User: What surface does this nanobody cover on its target, a Thoeris anti-defense 2-like domain-containing protein from Bacilli?

Target: MNIREAIDIALPKGKAITRKEWQKEERMLWIIPTNTSACMILLSNREPVERKLLLGWQPTAEDLQADDWVTY

Starting nanobody: QVQLVESGGGLVRTGGSLRLSCAASGSTSSMKVTKWYRQAPGLQREWIATIYNEHFPLYASSVEGRFTGSRENEETVYLYLNNLEPEDTAVYYCEVLVIAELRFYWGQGTQVTVSS

Predicted structure:
């Protein structure tokens, strides 16, 4: 699904969203959509400790255009 | 005002188990990200787990397979420590992000001591 459809499902349930492409590799990235000034919160397995949680994650244009979004 | 309390530490023998808890009271939000850290004397603080929901325990390689995190409810997260070794001796801390507030809270820590 696209990012809008994924957010529509995840936001009311407090779920995360991710891309299938991210999960194929050991990248293990997830996004928590929020109605806060942080907008999107990134959770990561592979980043250094100080970046395993990032407030205000910024999607790339490619991420916004992707159709491989799923809820988690 | 959110209050964050770790508990469940203690003294155990090698091969023993403990259950740590991280209780965040006073929050009206159900959405929290809990991270567990530990710090042994003279060493830097080490991240060991991140817990968000039932699909989302992430573990450091040093503890994967031995430690298990789970969310009990809106307030409380557990960290189960199994097959403890003397090198697991540390003060264990939780850090909680309360998403609705965009604020981080820390507890005072709970001591875990593993004897041979």
């Amino acid at each position: 699904m696209n990012i809008r459809e994924a957010i529509d499902i995840a936001l009311p349930k407090g779920k995360a969203i991710t891309r299938k492409e991210w999960q194929k590799e050991e990248r293990m990235l997830w996004i928590i959509p929020t109605n806060t000034s942080a907008c999107m919160i990134l959770l990561s397995n592979r980043e250094p400790v100080e970046r395993k949680l990032l407030l205000g994650w910024q999607p790339t244009a490619e991420d916004l255009q992707a159709d491989d979004w799923v809820t988690y | 005002q959110v209050q964050l309390v770790e508990s469940g530490g203690g003294l155990v023998r090698t091969g023993g188990s403990l259950r740590l808890s991280c209780a965040a009271s006073g929050s009206t939000s159900s959405m929290k990200v809990t991270k567990w850290y530990r710090q042994a004397p003279g060493l830097q603080r080490e991240w060991i787990a991140t817990i968000y929901n039932e699909h989302f325990p992430l573990y450091a390689s040093s503890v994967e397979g031995r430690f298990t995190g789970s969310r009990e409810n809106e307030e409380t997260v557990y960290l189960y420590l199994n097959n403890l070794e003397p090198e697991d001796t540390a003060v264990y801390y939780c850090e909680v992000l309360v998403i609705a507030e965009l604020r981080f809270y820390w507890g005072q820590g709970t001591q875990v001591t593993v004897s041979s």

Model: It covers a largely hydrophobic set of strands bearing target Trp30, Ile32, Ile41, Leu43, Leu53 and Tyr72, plus nearby loops around Gly14, Thr36 and Lys52. Numbering is sequential along each chain, with no antibody scheme. All structures and outcomes here are computed rather than measured.

User: Is Phe56Ser+Leu58Trp+Leu102Met in the nanobody tolerated without loss of affinity?

Model: No, predicted affinity drops sharply. Originally, CDR2's Phe56 and Leu58 both rest against target Trp30, while CDR3's Leu102 covers target Thr36, Ser37 and Ala38. The mutant has no reliable placement, so blame cannot be divided. The starting design remains the running best.

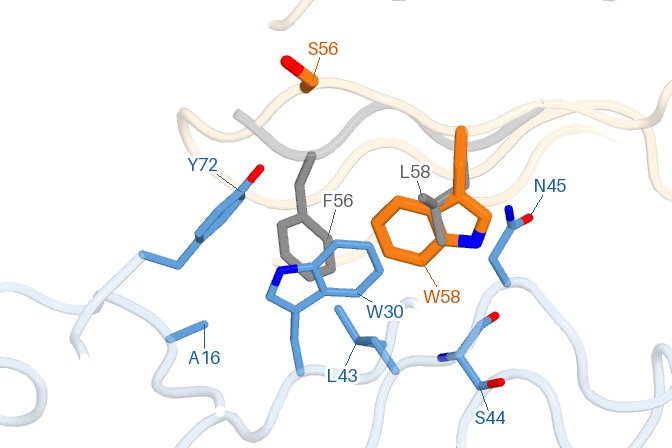
Leu58Trp+Phe56Ser overlaid on the earlier pose near target Trp30 and Tyr72, with old side chains gray, new ones orange and target residues blue. Here and below, any dashes link polar atoms that lie close in one sampled model; only those that persist from model to model count as bonds in the text.

User: Would Tyr52Asp be a step backward?

Model: Yes, predicted binding worsens greatly. Tyr52 in CDR2 hydrogen-bonds to the target's Gly14 backbone and lies against its Ile32 and Leu43. The mutant's position is uncertain, but a short, charged aspartate probably suits that greasy patch poorly.

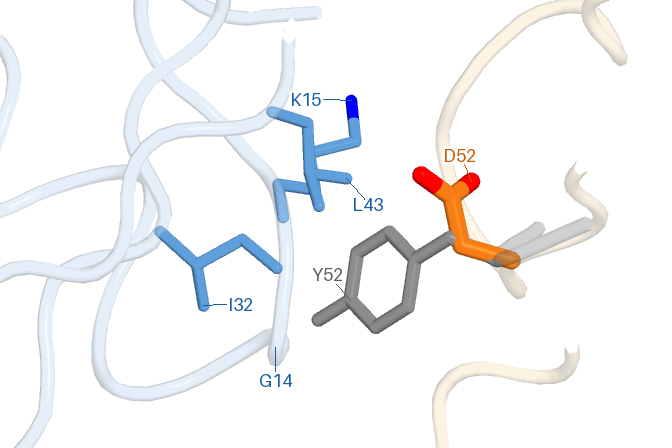
Tyr52Asp overlaid on the earlier pose near target Gly14, Ile32 and Leu43.

User: Would Leu58Ile+Ile99Val hurt how the binder sticks?

Model: Yes, it's predicted to hurt. Leu58 meets target Trp30, Ser44 and Asn45, and CDR3's Ile99 meets target Ile32, Thr34 and Ile41. Both replacements stay hydrophobic, so shape may matter, though no trustworthy pose emerges.

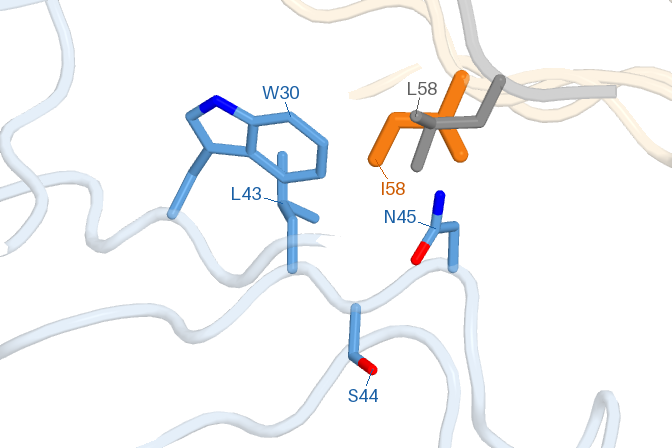
Leu58Ile beside target Trp30, Leu43, Ser44 and Asn45.

User: Is Met31Phe+Thr50Gln+Leu58Phe tolerated?

Model: Yes, and predicted affinity even improves. In CDR1, Phe31 keeps methionine's contact with target Gly14 and adds Lys13. Gln50 grazes the target where threonine had no steady contact. Phe58 keeps leucine's partners and adds target Leu43. The larger side chains may fill the interface better, though the credit is shared. This becomes the running best.

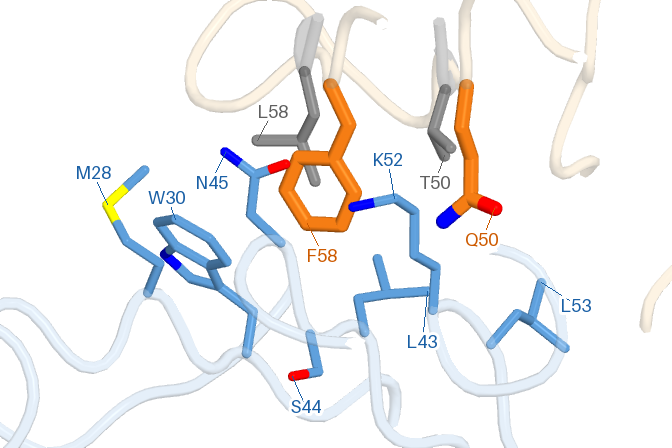
Leu58Phe+Thr50Gln near target Trp30, Leu43, Lys52 and Leu53.

User: Would Tyr52Thr+Ile99Leu+Leu102Met set the binder back?

Model: Yes, a long way in the predictions, with no dependable pose. Threonine is probably too short to replace tyrosine against target Gly14, Ile32 and Leu43, but the CDR3 mutations could also contribute.

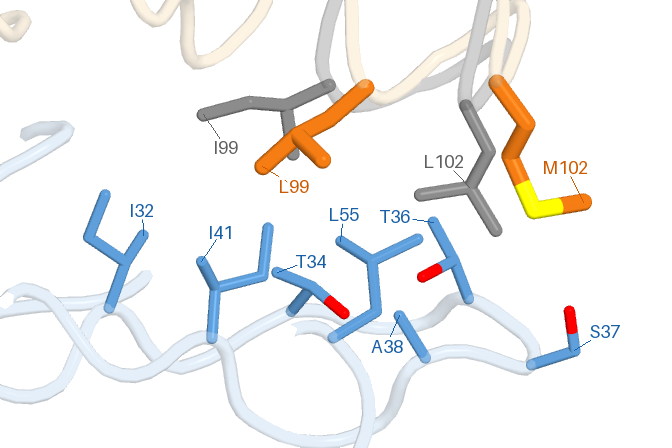
Leu102Met+Ile99Leu overlaid on the earlier pose near target Ile32, Thr36 and Ile41.

User: Would Tyr52Phe+Leu97Arg+Ile99Val hurt?

Model: Yes, weaker binding is expected. Phe52 still covers target Ile32 and Leu43 but, lacking the hydroxyl, loses the Gly14 hydrogen bond. Arg97 only brushes target Leu53, which leucine sat against, and the smaller Val99 retains just target Ile41. Any of these losses could matter.

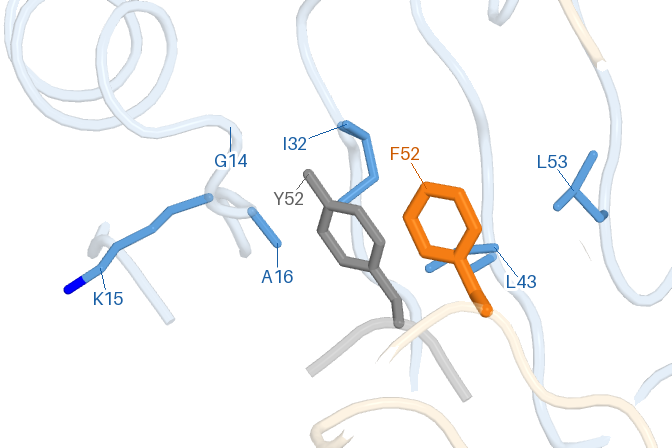
Tyr52Phe near target Gly14, Ile32 and Leu43.

User: Does affinity survive Tyr52Ser+Phe56Met?

Model: No, some predicted affinity is lost. Met56 keeps phenylalanine's partners, target Ala16, Trp30, Leu43 and Tyr72. Ser52 gives up the hydrogen bond and hardly reaches target Leu43, making it the likelier cause.

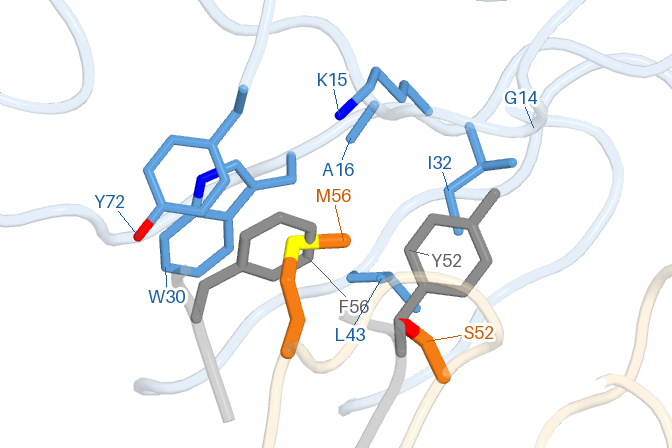
Phe56Met+Tyr52Ser near target Gly14, Trp30, Leu43 and Tyr72.

User: Would Ile99Arg+Ala100Thr be a step backward?

Model: Yes, computed binding is much worse, and the placement is unresolved. Ala100 only skims target Thr36, whereas Ile99 lies against target Ile32 and Ile41. Putting a charge among those isoleucines is plausibly costly.

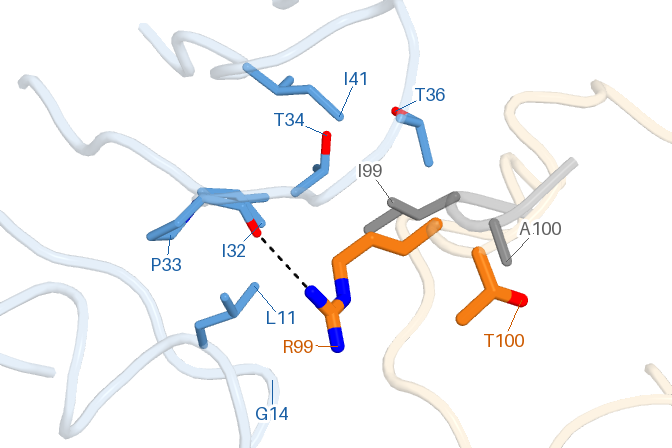
Ile99Arg+Ala100Thr near target Ile32, Thr36 and Ile41.

User: Would His55Trp+Leu102Val hurt how it sticks?

Model: No, it should help, according to the predictions. CDR2's position 55 trades target Tyr72 for Lys15, whose long aliphatic stem can suit an indole ring. Val102 keeps target Thr36 and Ala38 but releases Ser37. Binder Gln50 also gains a hydrogen bond to the target's Lys52 backbone. Neither mutation can take sole credit, and both enter the running best.

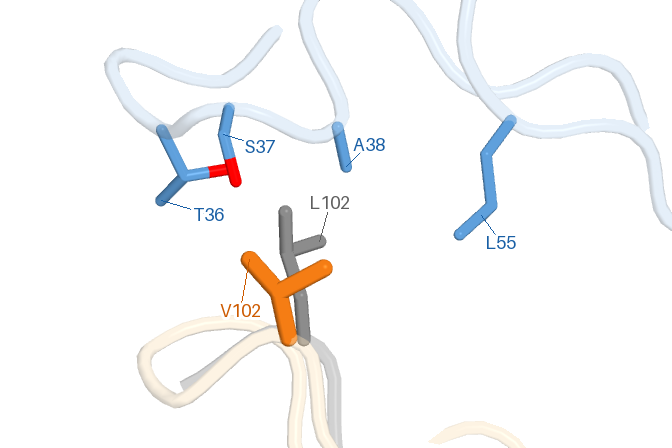
Leu102Val beside target Thr36, Ser37 and Ala38.

User: Is the reversion Phe58Leu tolerated?

Model: No, modelled affinity falls. Phenylalanine spans target Trp30, Leu43, Ser44, Asn45 and Lys52, while leucine retains only Asn45 and Lys52. This single mutation suggests that the ring earns its place by reaching the hydrophobic strands.

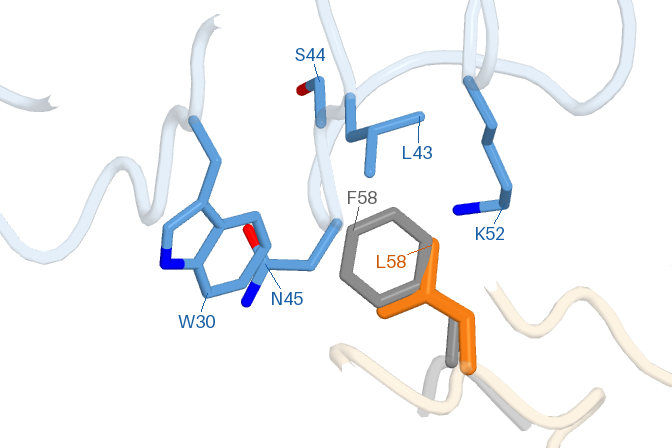
Phe58Leu near target Trp30, Leu43, Asn45 and Lys52.

User: Would Trp55Leu+Phe58Tyr+Ile99Tyr be a step backward?

Model: Yes, a large one by prediction. It removes the indole beside target Lys15, adds a hydroxyl near target Trp30 and puts a bulky ring by target Ile41. Without a credible pose, their effects cannot be separated.

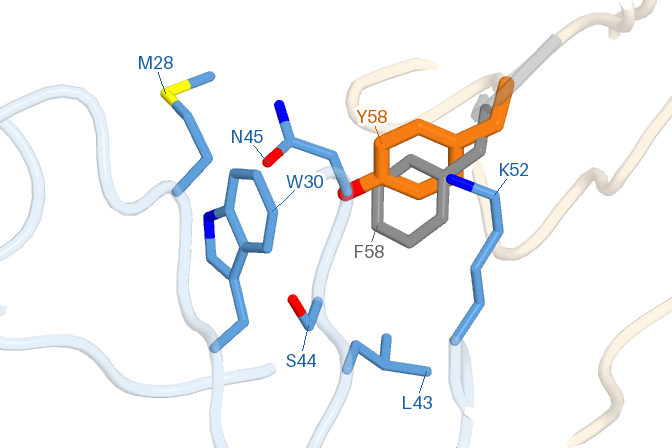
Phe58Tyr near target Trp30, Leu43 and Asn45.

User: Would Trp55Glu hurt?

Model: Yes, it's predicted to hurt. Glutamate replaces tryptophan's contact with target Lys15 by a salt bridge to the same lysine. Charge pairs pay a price for shedding water, and this one apparently cannot make up for the lost ring.

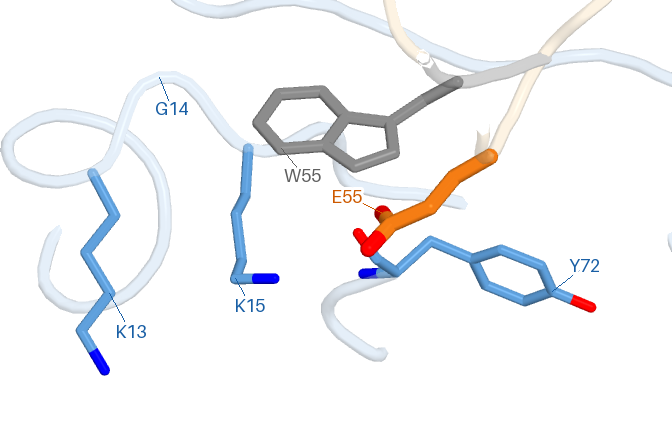
Trp55Glu near target Lys15 and Tyr72.

User: Is Phe56Ser tolerated on its own?

Model: No, computed affinity declines. Serine keeps target Trp30 but loses Ala16, Leu43 and Tyr72, although binder Trp55 picks up target Trp30 and Tyr72. A small polar side chain may be a poor partner for this hydrophobic spot.

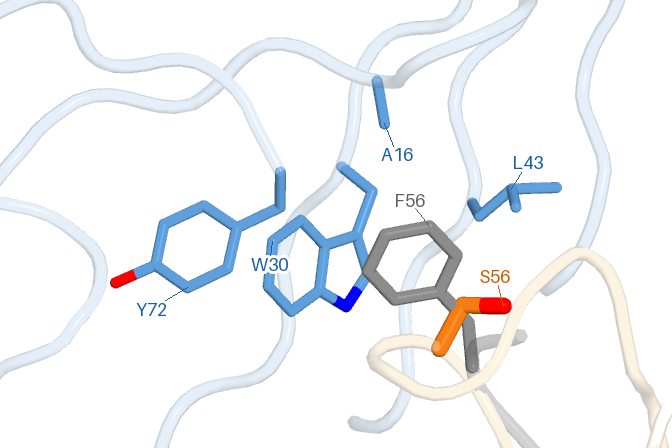
Phe56Ser near target Ala16, Trp30, Leu43 and Tyr72.

User: Would Trp55Phe set it back?

Model: Yes, predicted binding worsens. The smaller ring loses target Lys15 and only glances off Tyr72. Together with the glutamate mutant, this suggests that tryptophan's size matters and aromatic character alone is insufficient.

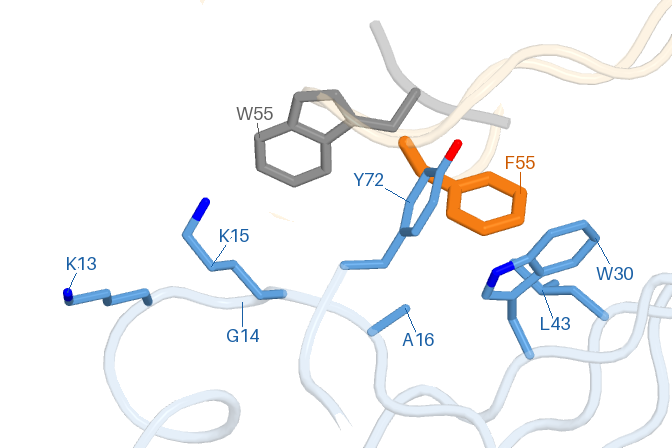
Trp55Phe near target Lys15, Trp30 and Tyr72.

User: Would Val102Glu hurt how it sticks?

Model: Yes, it's expected to hurt badly. Glutamate gains hydrogen bonds to target Ser37 and the Ala38 backbone but loses valine's contact with Thr36. The contacts alone don't explain so large a drop. Partly burying an unpaired charge might.

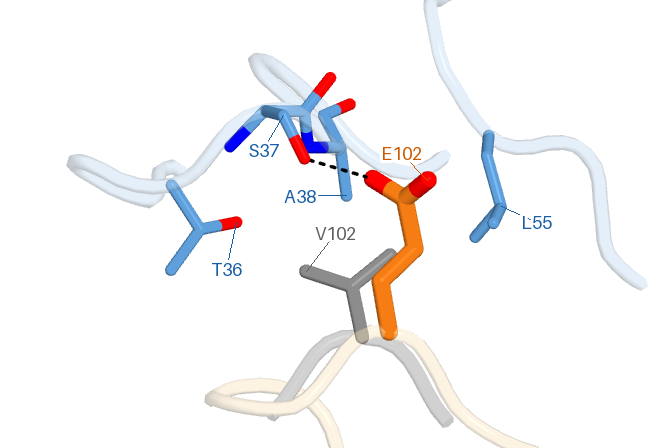
Val102Glu beside target Thr36, Ser37 and Ala38.

User: Is Gln50Asp+Tyr52His+Ala100Tyr tolerated?

Model: No, predicted affinity plunges, and no convincing pose remains. The mutations replace the residues that hydrogen-bond to the target backbone at Lys52 and Gly14, and add bulk near target Thr36. Any of them could be responsible.

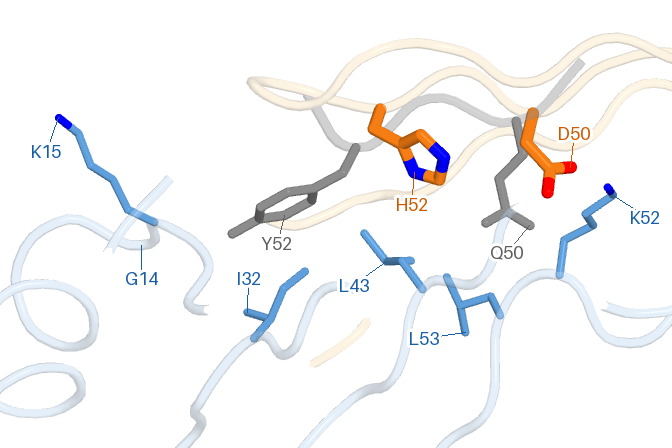
Tyr52His+Gln50Asp near target Gly14, Leu43 and Lys52.

User: Would Phe31His be a step backward?

Model: Yes, a big one in the predictions. Histidine keeps target Gly14 but loses Lys13, and binder Gln50 loses its hydrogen bond, though other contacts form near target Gly14. The more polar ring may seat less well and shift the binder.

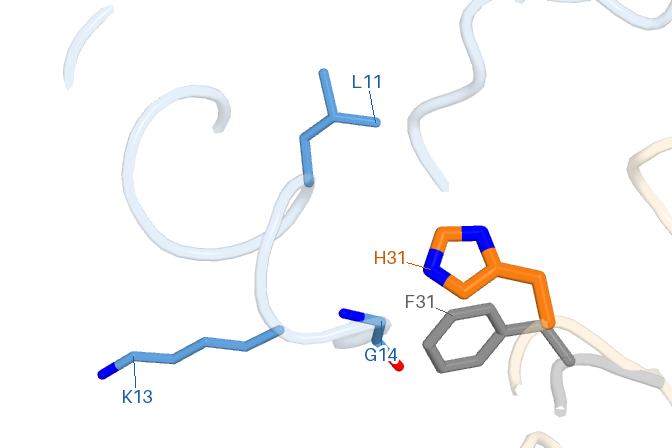
Phe31His beside target Leu11, Lys13 and Gly14.

User: Would Phe56Ile hurt?

Model: No, it's actually predicted to help. Isoleucine keeps only target Trp30, giving up Ala16, Leu43 and Tyr72. Meanwhile, binder Asn53 gains a hydrogen bond to the target's Tyr72 backbone, and binder Trp55 meets that tyrosine. Serine also keeps only Trp30 yet fares worse, so perhaps isoleucine frees room for its neighbors while staying hydrophobic. This becomes the running best.

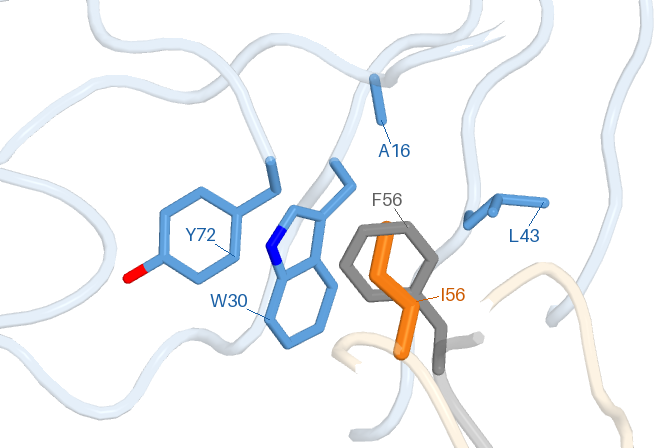
Phe56Ile near target Ala16, Trp30, Leu43 and Tyr72.

User: Which design is best overall?

Model: That last mutant, which carries Met31Phe+Thr50Gln+His55Trp+Phe56Ile+Leu58Phe+Leu102Val. It is predicted to bind far better than the start, with a confidently modelled interface.

Final nanobody: QVQLVESGGGLVRTGGSLRLSCAASGSTSSFKVTKWYRQAPGLQREWIAQIYNEWIPFYASSVEGRFTGSRENEETVYLYLNNLEPEDTAVYYCEVLVIAEVRFYWGQGTQVTVSS

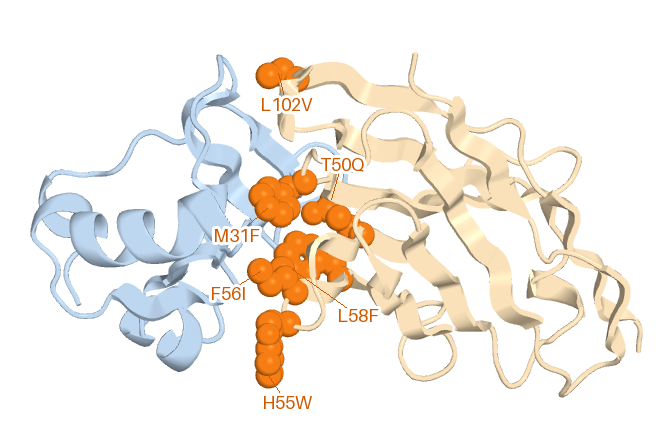
The whole final complex, with the target pale blue, the binder pale orange and side chains that differ from the start as orange spheres.

User: What does this target want from a binder?

Model: The predictions favor hydrophobic coverage of its strands, edged by hydrogen bonds to its backbone. In the binder's CDR2, that means Tyr52 bridging target Gly14, Ile32 and Leu43, Phe58 across target Trp30 and Leu43, a large Trp55, and a compact, nonpolar Ile56. Elsewhere, they favor Phe31 by target Lys13 and Gly14, and an uncharged residue such as valine at 102. Binder Gln50 at target Lys52 and Ile99 at target Ile41 also look useful, though neither is changed alone.

They disfavor negative charge at binder positions 52, 55 and 102, histidine at 31, serine at 56, and smaller side chains at 55 and 58. Here, a new salt bridge or hydrogen bond is not enough to justify giving up a well-fitted nonpolar side chain.